Client: My target is a DUF2971 domain-containing protein from Pseudomonadota: MWKIYRENSHDLGFVLANLFSQSIDIREFNLWIDRVILQMPIDETPHYVFDLIDFNQGLCHIYKIIGFAPNSDLSEAEKNALTGIAFARNINLYEPDMTKAEALKALEENPHILDRYRLFFPFIEIDQTNVF

The starting design is a 90-residue minibinder: MSKLEEAKENARKYYRKVLPRMERLGFSEEVKELIKEMFELVLNAGSEEDLEKLMERALSATSDPEIKTSIKIIYQAALYHLRRIKKELQ

This is the structural model for those sequences.
């Protein structure tokens, strides 16, 4: 069961943290939404999930559709690890606040973040030579 | 716009998004017609049993696993919209 509810939103919060860290893009976010729809009973799926199918608007609109602010419960070091994943994917980051070396070090120090990323986004391949 | 008309317009908007996806993934004309029938059923507040039968027919008309997955997503969205429309008719 995905943690995607107002009172228990850690999984949605993790996915949005990836989206804003640029470690996934909008297309990959939509693939994760597809996984939620296929894996959860429709009666247990929040209404906002269906409003996010094929979301193609600017990221500033996503919270209006969700209707609440999800909680990722990630530390700053864990968020830096997400930036490390983006660099490992060779993403040309918009206005990065750290170097690739700093971000990859954060990822190396927080390996549970990469493990969780792979569980959430099994449709994404990361070249093993780009991660520690 | 009434809540009923809003629910119907939301279903129409989703179907319009599905059209280019079906072309891109190479849905057969048979499967495309079944998807169209799904959304006609949704807009007419038809039975969920009939919607599921349309989904089963669409799944049976293709062997492509990517298309099958897309049919399942479209079915779940259609069911969601059907339930919203029926709620506004109560």
């Amino acid at each position: 069961m995905w943690k995607i509810y107002r009172e228990n939103s850690h999984d949605l919060g993790f996915v949005l943290a990836n989206l804003f860290s640029q470690s996934i893009d909008i297309r990959e976010f939509n693939l994760w939404i597809d996984r939620v729809i296929l894996q959860m009973p429709i009666d247990e799926t929040p209404h906002y999930v269906f409003d996010l199918i094929d979301f193609n608007q600017g990221l500033c609109h996503i919270y209006k559709i969700i209707g609440f602010a999800p909680n990722s419960d990630l530390s700053e070091a864990e968020k830096n690890a997400l930036t490390g994943i983006a660099f490992a994917r060779n993403i040309n980051l918009y206005e990065p606040d750290m170097t690739k070396a700093e971000a990859l070090k954060a990822l190396e120090e927080n390996p549970h973040i990469l493990d969780r990323y792979r569980l959430f986004f099994p449709f994404i391949e990361i070249d093993q030579t780009n991660v520690f | 716009m009434s809540k009923l008309e809003e629910a119907k317009e939301n279903a129409r908007k989703y179907y319009r998004k599905v059209l280019p996806r079906m072309e891109r993934l190479g849905f057969s004309e048979e499967v495309k017609e079944l998807i169209k029938e799904m959304f006609e059923l949704v807009l007419n507040a038809g039975s969920e049993e009939d919607l599921e039968k349309l989904m089963e027919r669409a799944l049976s008309a293709t062997s492509d696993p990517e298309i099958k997955t897309s049919i399942k997503i479209i079915y779940q969205a259609a069911l969601y919209h059907l339930r919203r429309i029926k709620k506004e008719l109560q």

How does it sit?

Consultant: All structures and binding effects here are computed, not measured. On binder helix 4, I73 rests against target D34, I37 and L38, Q76 against I37, L79 against I42, and Y80 against H47 and F50, while R83 forms a salt bridge with D43. On binder helix 1, Y14 touches target I53 and R21 pairs with D54. Each variant is compared with the incumbent, the best design so far.

Client: Binder I73 nestles among target D34, I37 and L38. Does I73->N leave binding intact?

Consultant: No, it severely impairs predicted binding, and no reliable pose emerges. A polar amide probably suits the greasy I37 and L38 poorly.

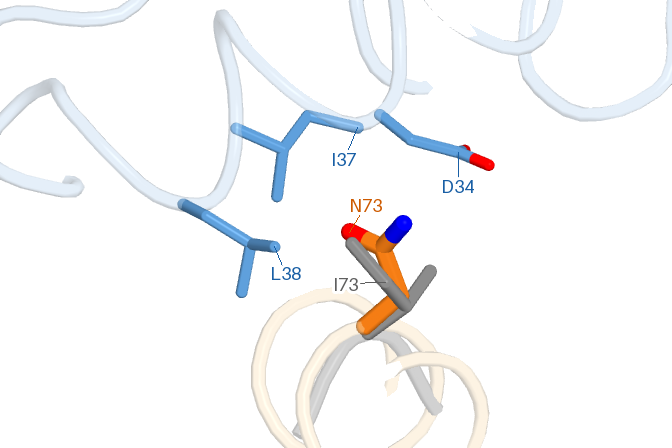
I73->N, with the old side chain gray, the new one orange, and target D34, I37 and L38 blue. Here and below, any dashes link polar atoms that lie close in one sampled model; some don't hold up in repeat predictions, and the text doesn't count them.

Client: Binder R83 pairs with target D43. Does R83->K improve binding, or is it a liability?

Consultant: It improves predicted binding and gives a new incumbent. K83 loses the salt bridge and lies against target I42, so its flexible hydrocarbon stem may supply a useful contact.

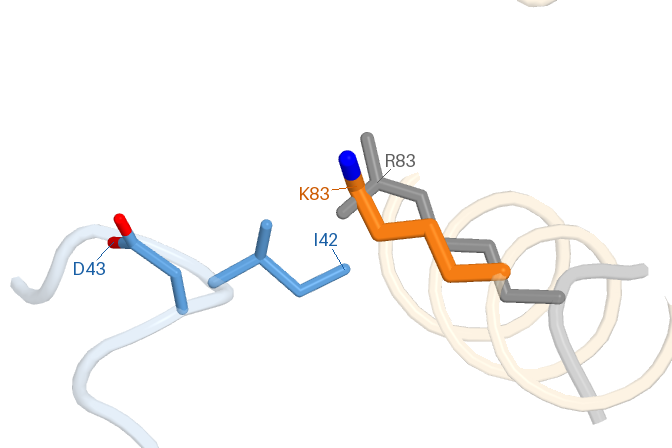
R83->K beside target I42 and D43.

Client: Binder Y80 leans on target H47 and F50. Is Y80->R worth synthesizing for tighter binding?

Consultant: No, it is predicted to bind far worse. R80 keeps both neighbors and hydrogen-bonds to target H47 and the backbone of I42 and T45, while binder R21 gains a bridge to target D34. Those bonds may not repay the cost of putting a charge beside F50.

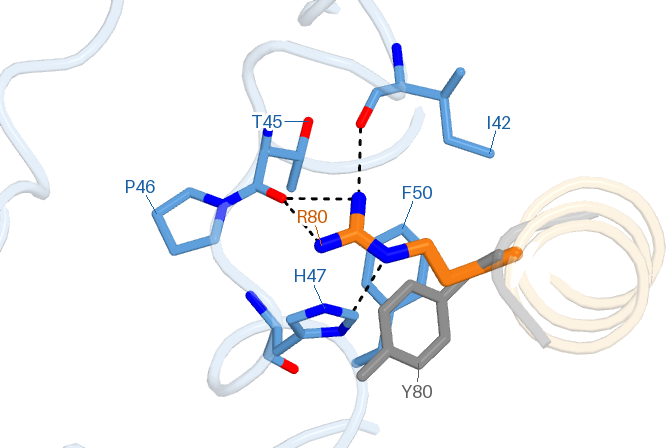
Y80->R with target I42, T45, P46, H47 and F50.

Client: Binder R21 bridges to target D54, and I73 meets D34, I37 and L38. What happens to affinity with R21->S and I73->V?

Consultant: Predicted affinity holds steady, so the incumbent stays. S21 has no lasting contact, V73 loses target I37, and binder K17 reaches target D54. Both losses may be tolerable, or the swaps may offset each other.

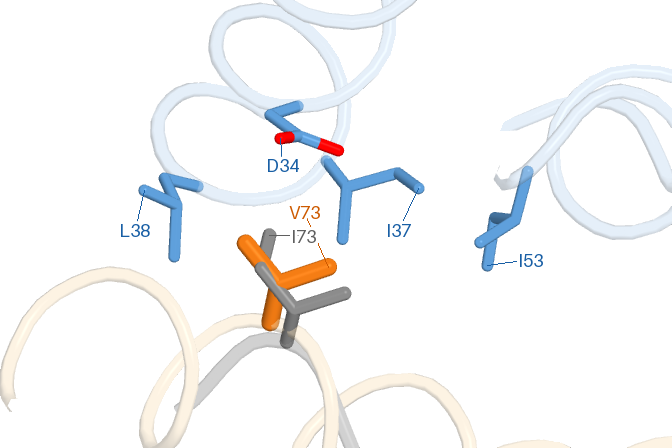
I73->V near target D34, I37, L38 and I53.

Client: Binder L79 touches target I42, and Y80 touches H47 and F50. Do L79->W and Y80->Q push affinity up or down?

Consultant: Sharply down, in the prediction. W79 spans target I42 and D43, while Q80 touches F50 and bonds to the I42 backbone but loses H47. New polar contacts from binder K17 and R21 don't rescue it. Losing the ring at 80 could be responsible, as could the bulk at 79.

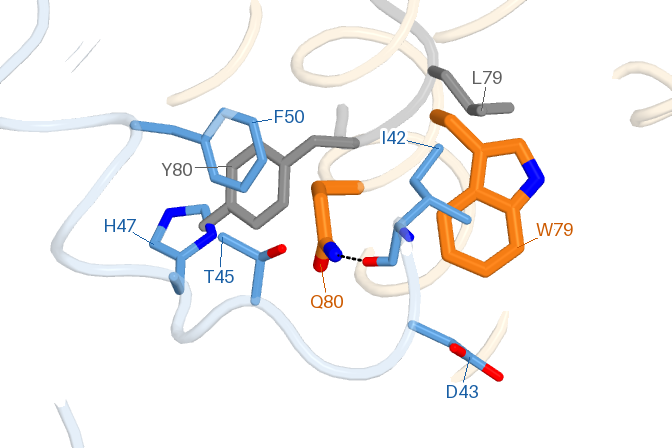
L79->W and Y80->Q with target I42, D43, T45, H47 and F50.

Client: Binder I73 and Q76 share target I37. What is the net effect of I73->V with Q76->M?

Consultant: A net gain in predicted binding, and both carry forward. V73 keeps target D34 and L38, M76 spans I37 and I42, and binder R21 adds a bridge to D34. Methionine plausibly suits the two isoleucines, but neither swap can take sole credit.

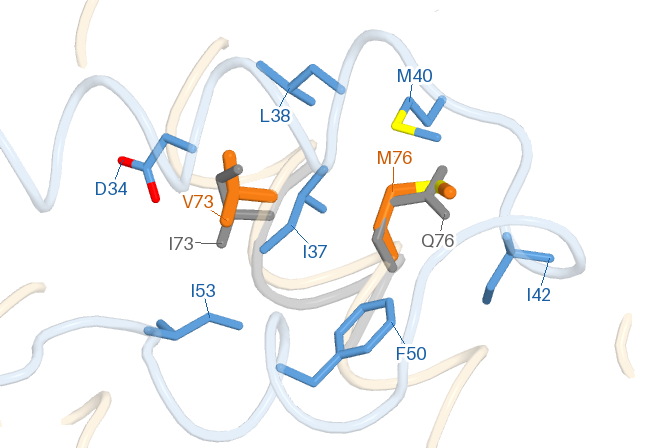
I73->V and Q76->M among target D34, I37, L38, M40, I42, F50 and I53.

Client: Binder A77 grazes target F50 and I53, while Y80 now touches I42, H47 and F50 and hydrogen-bonds to H47. Do A77->E and Y80->H leave binding intact?

Consultant: No, modelled binding suffers badly. E77 presses against target F50 and I53, H80 keeps H47 and F50 without the hydrogen bond, and binder R21 loses target D34. A carboxylate against nonpolar residues is a likely cost, though the smaller, more polar ring may contribute.

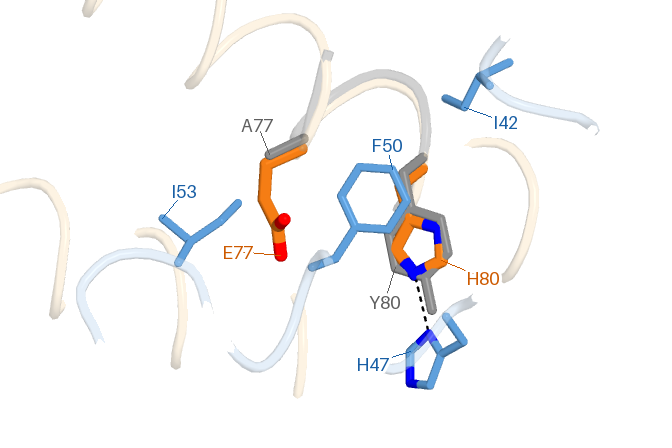
A77->E and Y80->H with target I42, H47, F50 and I53.

Client: Binder Y14 rests on target I53. Is Y14->M an improvement or a liability?

Consultant: A predicted improvement, and it joins the incumbent. M14 still touches target I53, and binder K17 gains a hydrogen bond to the target's D51 backbone. A flexible nonpolar chain may fit I53 better than a broad ring does.

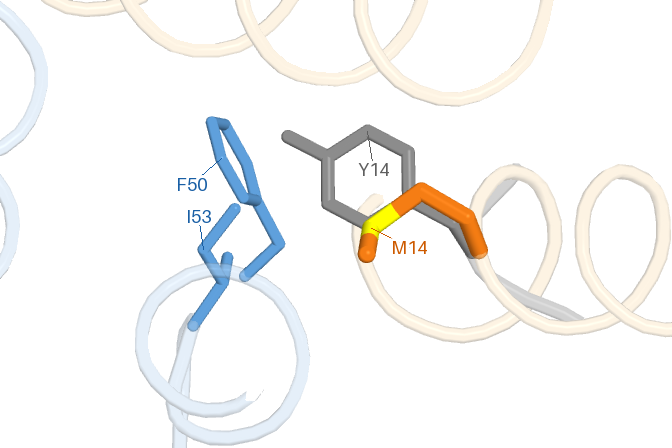
Y14->M beside target F50 and I53.

Client: Binder V73 meets target D34 and L38, and M76 meets I37 and I42. Is the V73->H, M76->F variant worth making?

Consultant: No, expect much weaker binding. There is no trustworthy pose to read contacts from. Two rigid rings may crowd this patch, but their effects can't be separated.

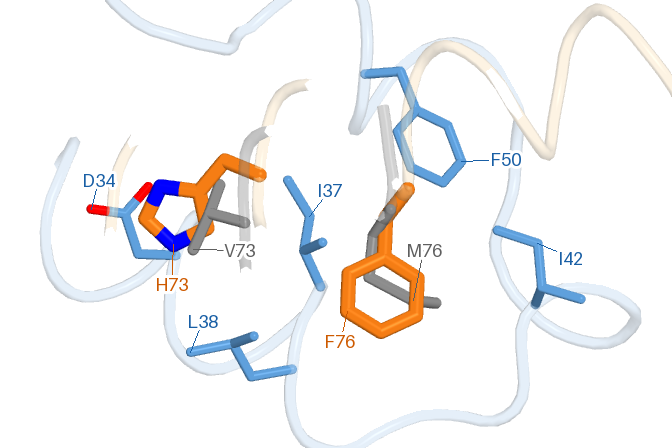
V73->H and M76->F with target D34, I37, L38, I42 and F50.

Client: Binder T69 skims target L38, and M76 covers I37 and I42. What happens to affinity with T69->V and M76->Q?

Consultant: Computed affinity holds steady, and neither is kept. V69 remains peripheral, Q76 touches only target I37, and binder V73 also picks up I37. That cautions against treating methionine at 76 as essential.

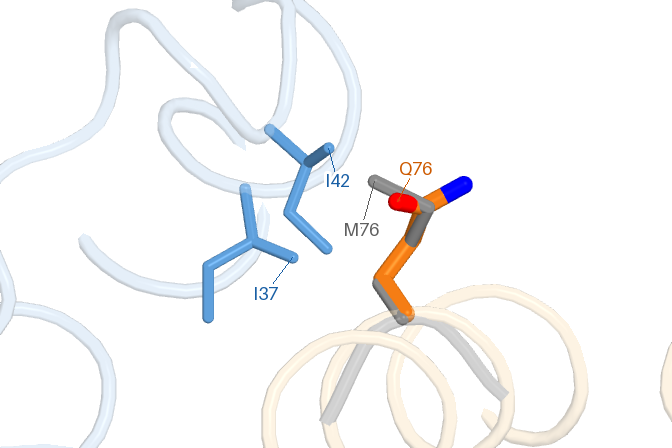
M76->Q beside target I37 and I42.

Client: With binder V73 against target D34 and L38, I'd welcome your opinion on whether V73->N pushes affinity up or down.

Consultant: Down, by the prediction. N73 keeps both neighbors and binder K17 gains target D54, so contacts alone don't explain it. Asparagine probably pays for shedding water without finding good hydrogen bonds in return.

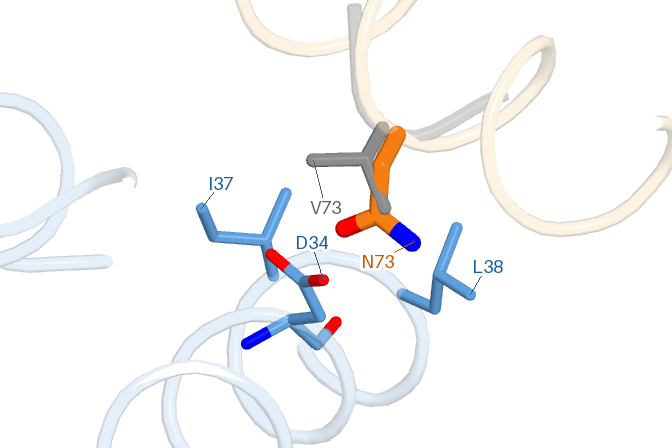
V73->N with target D34, I37 and L38.

Client: Binder Y80 touches target F50 and bonds to H47, while K83 lies on I42. What is the net effect of Y80->L with K83->R?

Consultant: No net effect is predicted, so the incumbent stands. L80 touches target H47 and F50 without the hydrogen bond, R83 regains D43, and V73 reaches I37. Nonpolar coverage at 80 may matter more than that bond, though the swaps could mask each other.

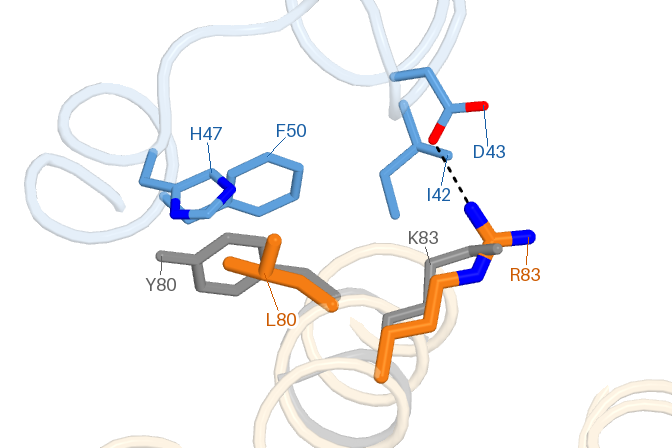
Y80->L and K83->R with target I42, D43, H47 and F50.

Client: Binder M14 sits on target I53. Does M14->L leave binding intact?

Consultant: Yes, predicted binding is essentially untouched, and M14 stays. L14 keeps target I53. Elsewhere, binder K17 and V73 gain target D54 and I37 respectively, while M76 loses I42. Either nonpolar chain seems to serve at 14.

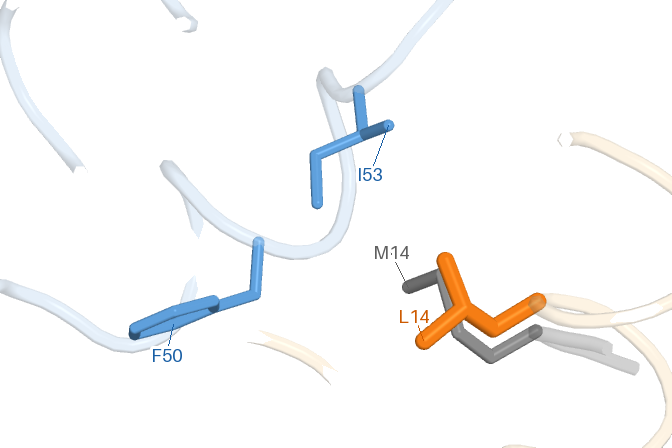
M14->L beside target F50 and I53.

Client: Binder K72 only brushes target L38. Does K72->M help or hurt?

Consultant: Neither; it is predicted to be neutral and isn't adopted. M72 settles against L38, but that extra contact may be too peripheral to matter.

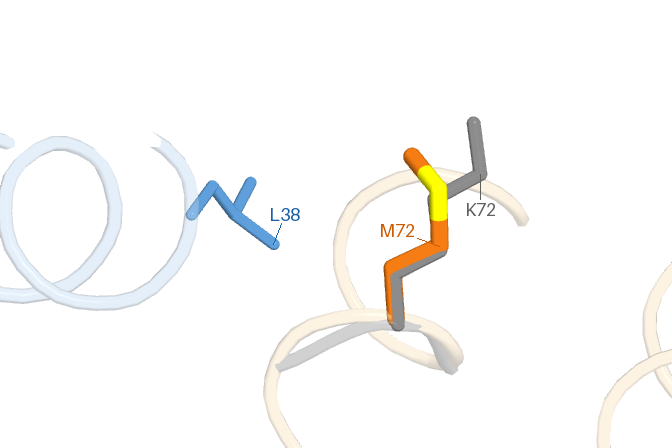
K72->M beside target L38.

Client: Binder R84 hydrogen-bonds to target H47. Is R84->N worth synthesizing if I want tighter binding?

Consultant: Probably not; modelled binding looks unchanged, so R84 remains. N84 scarcely reaches H47, which suggests the bond contributes little.

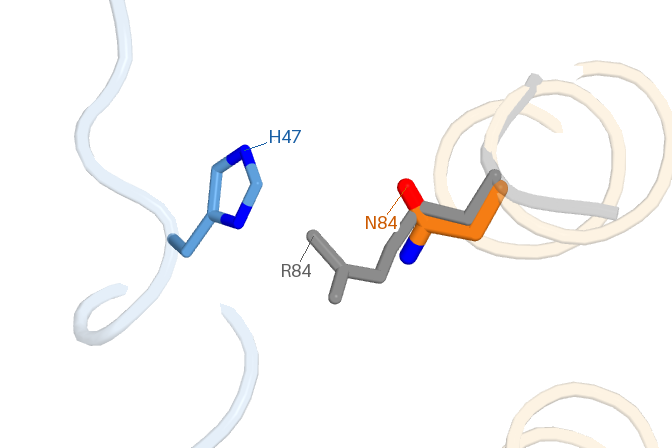
R84->N beside target H47.

Client: Binder K17 touches target I53 and bonds to the backbone of D51 and I53. What happens to affinity with K17->I?

Consultant: It is expected to hold steady, and K17 is retained. I17 makes only glancing contact with target I53 and D54. Perhaps water satisfies that backbone about as well as lysine does.

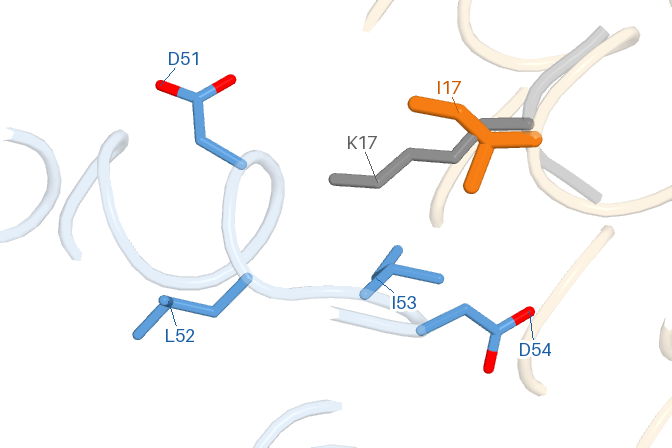
K17->I near target D51, L52, I53 and D54.

Client: Which design comes out best overall?

Consultant: The one carrying Y14->M, I73->V, Q76->M and R83->K. It is predicted to bind far better than the start, with a confidently modelled interface: MSKLEEAKENARKMYRKVLPRMERLGFSEEVKELIKEMFELVLNAGSEEDLEKLMERALSATSDPEIKTSIKVIYMAALYHLKRIKKELQ

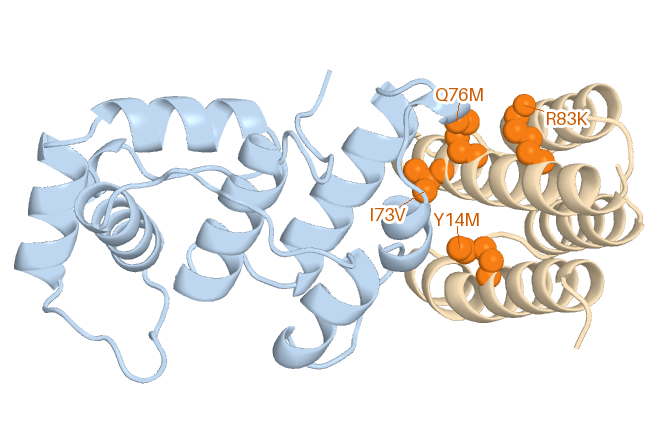
The final complex, with the target pale blue, the binder pale orange, and side chains that differ from the start as orange spheres.

Client: So what does this target want from a binder?

Consultant: The predictions favor nonpolar coverage of target I37, L38, I42, F50 and I53, mostly from binder helix 4. Binder position 73 wants a compact hydrophobe, valine or isoleucine. Position 80 suits tyrosine against target H47 and F50, with leucine tolerated alongside K83->R. Methionine at 76 does well with V73, though glutamine remains plausible. Position 14 favors methionine or leucine over tyrosine, and as a single swap, lysine beats arginine at 83.

They disfavor asparagine at 73 and arginine at 80, along with the binder pairs W79 with Q80, E77 with H80, and H73 with F76. Polar contacts from binder K17, R84 and perhaps R21 look dispensable, so the predictions favor getting the nonpolar fit in place before adding hydrogen bonds or salt bridges.